Fitting a minibinder to an actinomycete carrier domain

The binder covers a largely nonpolar patch of helices and loops, edged with acidic side chains, on a carrier domain-containing protein from Actinomycetes.

Target sequence: MAFRPDIASEELQLSQQDVSTSLSEEQIVADIAGALGMAPAEVTHDLDLLDAGLDSIRLMSLVEKWRSAGSAHVDFPVLASDPVVGTWIEVLLSDLVSAEAETSADDAGQGVVS

Starting design, an 84-residue minibinder: SPIPDLAADNAPERRVMTRKILANLQGLLDSIRRILREDGKSRTGKRKIRNIKAMMQPGVDGVVELAGPAGEPALRPYREILAQ

Predicted starting complex, target first:
């Protein structure tokens, strides 16, 4: 058994890697921290992003990054209606879950925008 | 071989970023207009509009920084709603 079937073994790589491109709370906090010039530990869920001085150019870059990382339908008006770190984490992660559910033809349809 | 000087021409990147910011501003404006029609007199609706306007300001400032006077015609609707 010196040479393994090279095909079957390679398919396990994908499942083991667990699609690390998914957004996580830690990644969102790190991204916000980088945009604000803060350490991630300083970015609390209650942080008001307008009070923290969020840069408009950095904000647009964050949205692009988050869309590419799997929150493809992130709704910027929803984020803008409540510009608080905890709210943004919930909105982004909810969008990610809904995007994954669309592959099963189920849309939560709940919308985090009231 | 020598590394070619592809000197990142900031003009194309500025145009792309300007268009992205303007698209986001338009989404924010559409949201304000919807809330004004559907919920504009409630405390919740007024709070959402206030927050959205505050978020619009960085976008408007970004277009001014990236596009200068050439961006002003495109900013007019956002400046009008912000003045209200």
């Amino acid at each position: 058994m010196a040479f393994r079937p090279d095909i079957a073994s390679e398919e396990l790589q994908l499942s083991q890697q667990d699609v690390s491109t998914s957004l996580s709370e830690e990644q969102i906090v790190a991204d916000i921290a980088g945009a604000l010039g803060m350490a991630p530990a300083e970015v609390t869920h209650d942080l008001d992003l307008l009070d923290a001085g969020l840069d408009s150019i950095r904000l647009m870059s964050l949205v692009e990054k988050w869309r590419s990382a799997g929150s493809a339908h992130v709704d910027f008006p929803v984020l803008a209606s409540d510009p608080v770190v905890g709210t943004w984490i919930e909105v982004l992660l909810s969008d990610l879950v809904s995007a994954e559910a669309e592959t099963s033809a189920d849309d939560a349809g709940q919308g985090v925008v009231s | 071989s020598p590394i070619p000087d592809l000197a990142a021409d900031n003009a194309p990147e500025r145009r792309v970023m300007t268009r992205k910011i303007l698209a986001n501003l338009q989404g924010l404006l559409d949201s304000i207009r919807r809330i004004l029609r559907e919920d504009g007199k409630s405390r919740t609706g007024k709070r959402k509009i206030r927050n959205i306007k505050a978020m619009m300001q960085p976008g408007v400032d970004g277009v001014v920084e990236l596009a200068g006077p050439a961006g002003e015609p495109a900013l007019r609707p956002y400046r009008e709603i912000l003045a209200q």

The binder's first helix lies against the target's Met60, Phe76 and Pro77, while its second covers Leu50, Ala80, Ser81 and Pro83. All structures and outcomes here are a model's predictions, plausible but unverified by experiment. Each mutant makes a swap in the running best binder and is compared with it.

Does p.Ile52Met strengthen, weaken or preserve binding? Strengthens it, by this estimate. Isoleucine in the second helix touches the target's Ala80 and Ser81. Methionine keeps both and reaches Pro77, which binder Ser31 stops touching. The longer, flexible side chain probably fills this space better. This mutant becomes the running best.

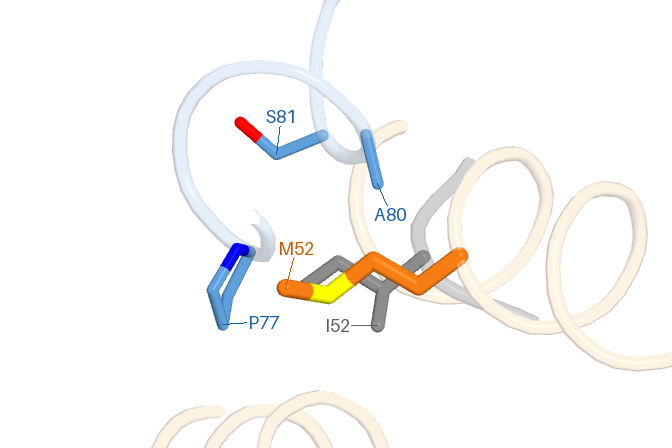
The p.Ile52Met swap, with the old side chain gray, the new one orange, and target Pro77, Ala80 and Ser81 blue. Dashes in these pictures mark polar contacts in a single prediction; the text follows the consensus of the predictions, so the two can differ.

What is the verdict on p.Asn51Phe? Highly detrimental, as predicted. This second-helix asparagine rests against target Ser81 and Pro83 and hydrogen-bonds to the Ser81 backbone. Phenylalanine is bulkier and cannot make that bond, which may be why the mutant has no reliable placement on the target.

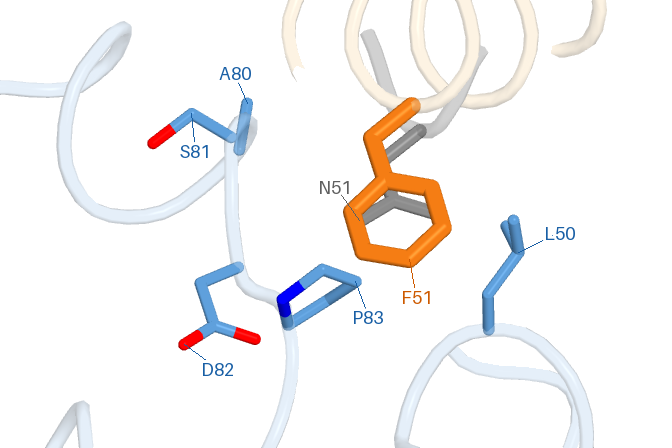
The p.Asn51Phe swap beside target Leu50, Ser81 and Pro83.

How does p.Met17Glu look for binding? Unremarkable, with predicted binding about unchanged. Methionine in the first helix meets target Ile57 and Met60, whereas glutamate only grazes Ile57. These nonpolar contacts seem to contribute little. The running best keeps methionine.

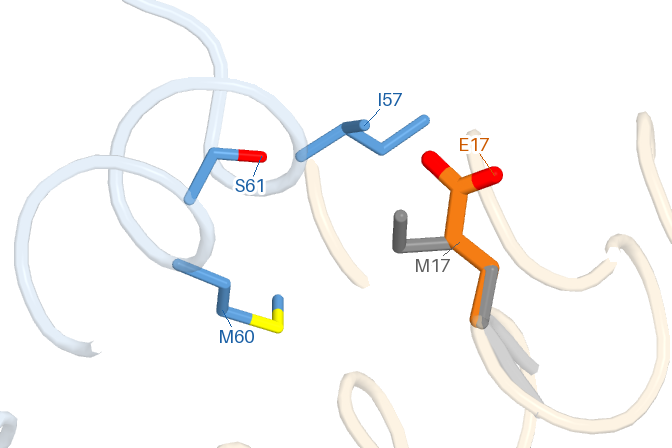
The p.Met17Glu swap near target Ile57, Met60 and Ser61.

After p.Ile21Tyr, how well does the binder bind? About as well as before, the model suggests. This first-helix position trades target Met60 for Ser56 and Ile57, and binder Lys20 loses its salt bridge to target Glu64. Gains and losses may cancel, and the swap is not kept.

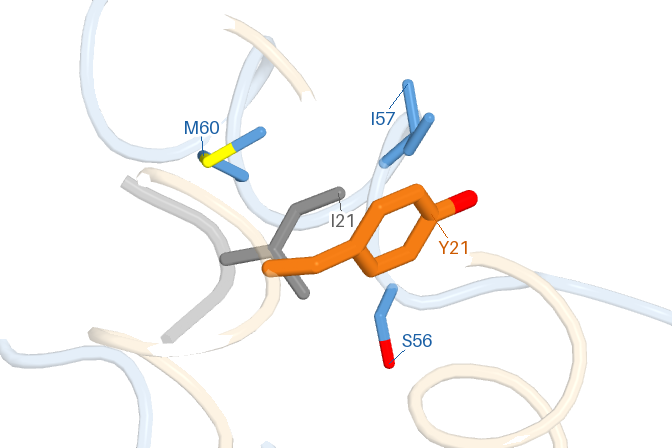
The p.Ile21Tyr swap with target Ser56, Ile57 and Met60.

Is binding stronger, weaker or the same with p.Met52Val? Weaker, by this estimate. Valine retains target Ala80 and Ser81 but falls short of Pro77, which binder Ser31 touches again. Binder Lys20 also leaves target Met60, and binder Gly59 loses a backbone hydrogen bond to target Ser56. Reach appears to matter, and methionine stays.

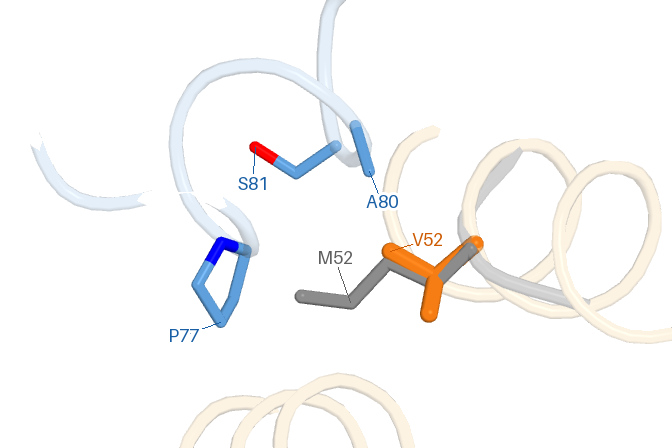
The p.Met52Val swap beside target Pro77, Ala80 and Ser81.

And the verdict on p.Met52Ala? Severely detrimental in the prediction. No dependable bound arrangement emerges. A lone methyl group presumably leaves empty much of the space methionine fills against target Pro77, Ala80 and Ser81, consistent with the milder deficits of the mid-sized valine and isoleucine.

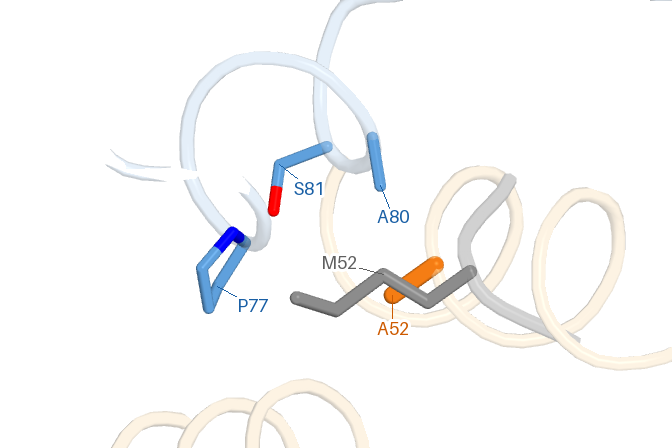
The p.Met52Ala swap with target Pro77, Ala80 and Ser81.

How does p.Met55Gln look? Very poor; predicted binding deteriorates sharply. This second-helix methionine nestles among target Leu50, Leu59, Ala80, Pro83 and Trp88. Glutamine keeps only Leu50 and Ala80, and binder Met52 loses its own contact with Ala80. The two side chains are similar in length, so the likely cost is placing a polar amide in an oily pocket.

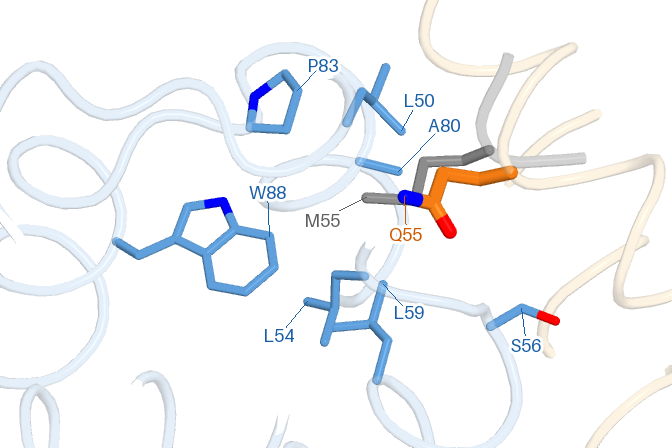
The p.Met55Gln swap among target Leu50, Leu59, Ala80, Pro83 and Trp88.

After p.Leu28Arg, how well is the binder expected to bind? Probably far less well than before. Leucine in the first helix covers target Phe76 and Pro77, and with arginine the model cannot place the binder convincingly. Those nonpolar rings presumably offer a charged group nothing to replace the water it must shed.

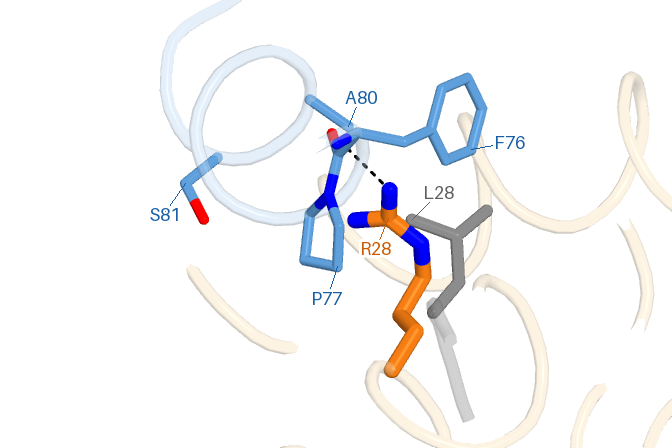
The p.Leu28Arg swap near target Phe76, Pro77, Ala80 and Ser81.

Does p.Asn24Val strengthen, weaken or preserve binding? Preserves it, by this estimate. Asparagine in the first helix touches target Phe76. Valine adds target Met60, and binder Ser31 regains target Pro77, yet the added contacts bring no clear benefit. Asparagine stays.

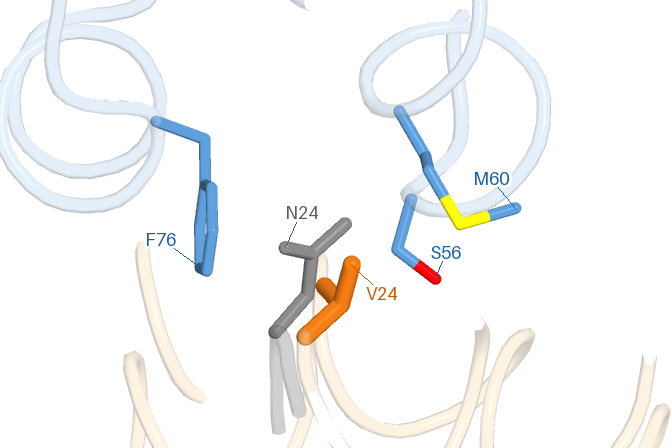
The p.Asn24Val swap beside target Ser56, Met60 and Phe76.

What is the verdict on p.Leu28Ala? Strongly detrimental, as computed. Alanine still touches target Phe76 but gives up leucine's contact with Pro77. Taken with the arginine mutant, this suggests that the position needs both nonpolar character and enough bulk to span the two rings.

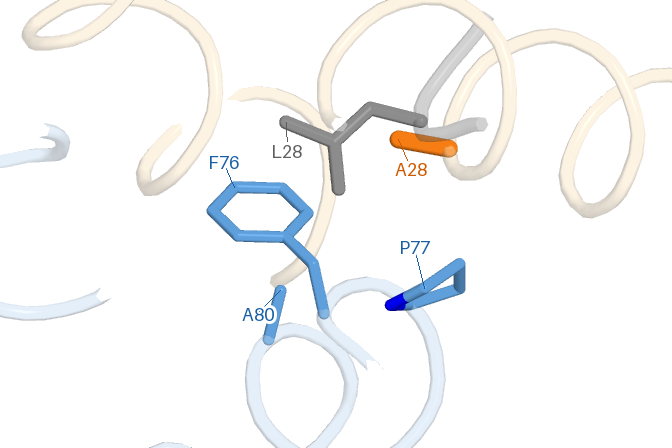
The p.Leu28Ala swap with target Phe76, Pro77 and Ala80.

How does p.Met55Ile look for binding? Very promising: predicted binding improves greatly. Isoleucine keeps target Leu50, Leu59 and Ala80 and exchanges Pro83 and Trp88 for Leu54 and Ser56, while binder Met52 slips off target Pro77. Unlike glutamine, it keeps the pocket nonpolar, and its branched, less flexible shape may fit more snugly than methionine. This mutant becomes the running best.

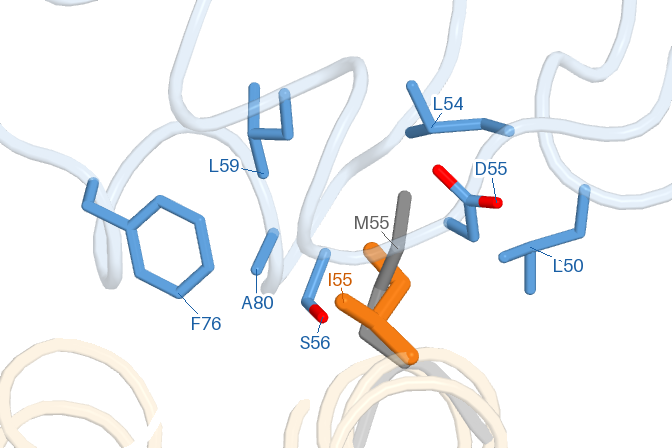
The p.Met55Ile swap, with the designs overlaid, among target Leu50, Leu54, Ser56, Leu59 and Ala80.

After p.Ala54Phe, how well does the binder bind? Far less well, the model predicts. Alanine in the second helix sits against target Leu50, and the mutant yields no trustworthy complex. There may simply be no room for an aromatic ring, so alanine stays.

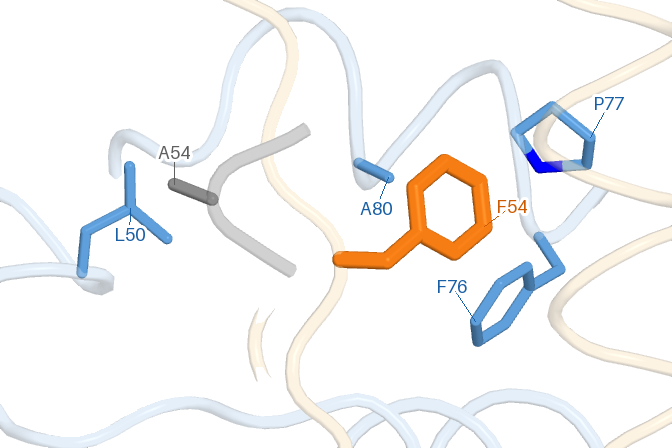
The p.Ala54Phe swap, with the designs overlaid, near target Leu50, Phe76, Pro77 and Ala80.

Is binding stronger, weaker or the same with p.Asn51Arg? Much weaker, by this estimate. Arginine forms a salt bridge with target Asp82 but loses the Leu50 contact and the hydrogen bond to the Ser81 backbone. The binder shifts, gaining some contacts, including a hydrogen bond from its Asn24 to target Arg67, while its Met17, Ala54 and Ile55 lose target Met60, Leu50 and Ser56, respectively. The new pairings apparently cannot repay those losses.

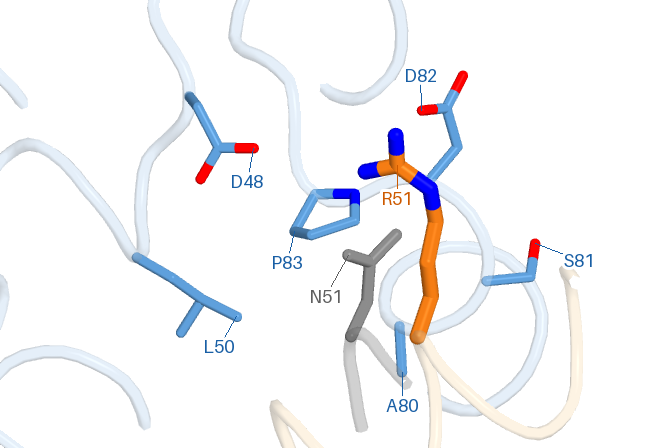
The p.Asn51Arg swap beside target Leu50, Ser81, Asp82 and Pro83.

And the verdict on p.Asn51Glu? Highly detrimental in the model. Glutamate also loses target Leu50 and the Ser81 hydrogen bond, and the binder shifts in a similar way. Repulsion from nearby target Asp82 may contribute, but both charges and phenylalanine all fare badly here. The likelier common cause is the loss of asparagine's compact, hydrogen-bonded fit, which the running best retains.

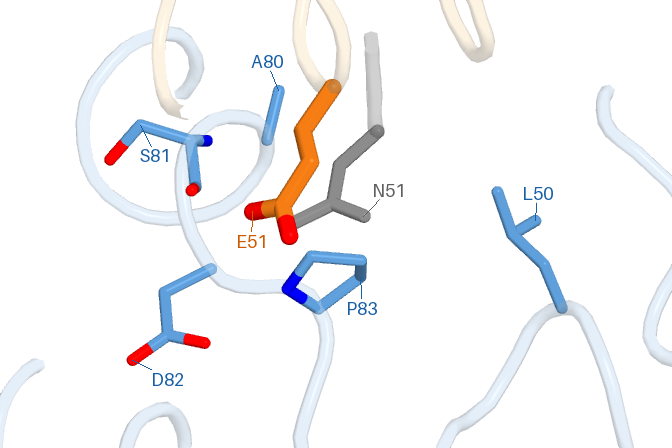
The p.Asn51Glu swap with target Leu50, Ser81, Asp82 and Pro83.

How does p.Asn24Met look? Poor; modelled binding deteriorates. Methionine keeps target Phe76 and adds Ser56 and Met60, but binder Ala54 and Pro58 lose target Leu50 and Asp55, respectively. Since the smaller valine is tolerated, a long side chain here may nudge the second helix out of place. The swap is not kept.

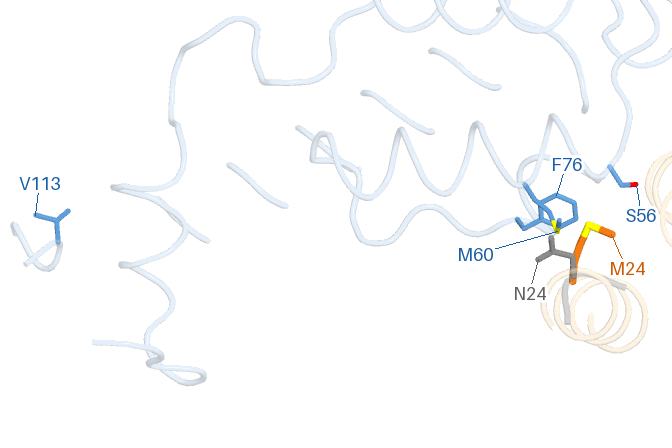
The p.Asn24Met swap near target Ser56, Met60 and Phe76.

After p.Pro58Ser, how well is the binder expected to bind? Probably better than before. Serine in the second helix keeps proline's contact with target Asp55 and adds a hydrogen bond to the Ser56 backbone. Binder Ile55 gains target Asp55, although binder Gly59 loses its backbone bond to Ser56. Serine can donate hydrogen bonds where proline cannot, which may explain the gain. The swap is kept.

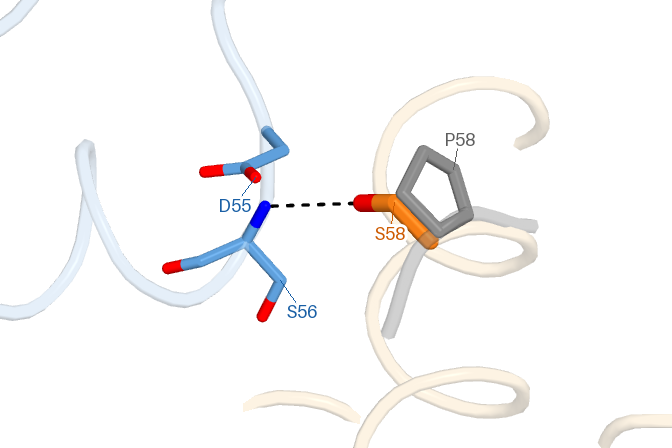
The p.Pro58Ser swap beside target Asp55 and Ser56.

The best design overall carries p.Ile52Met/p.Met55Ile/p.Pro58Ser. It is predicted to bind far better than the start, with a confidently modelled interface.

Final sequence: SPIPDLAADNAPERRVMTRKILANLQGLLDSIRRILREDGKSRTGKRKIRNMKAIMQSGVDGVVELAGPAGEPALRPYREILAQ

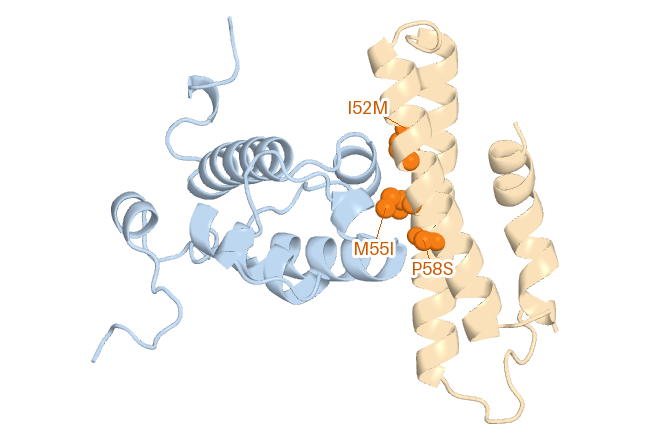
The whole final complex, with the target pale blue, the binder pale orange, and side chains that differ from the start as orange spheres.

Against this target, the predictions favor a close-fitting nonpolar core. The binder's Leu28 spans target Phe76 and Pro77, its long Met52 lies over Ala80 and Ser81, and its branched Ile55 occupies the pocket by Leu50 and Leu54. Beside that core they favor small polar side chains that bond to the target's backbone: binder Asn51 to Ser81 and binder Ser58 to Ser56.

Binder positions 17 and 21 appear more forgiving, and 24 accepts valine. The predictions disfavor shrinking 28 or 52, putting charge at 28 or 51 or a polar group at 55, and adding long or bulky side chains at 24, 51 or 54, even when these offer new contacts.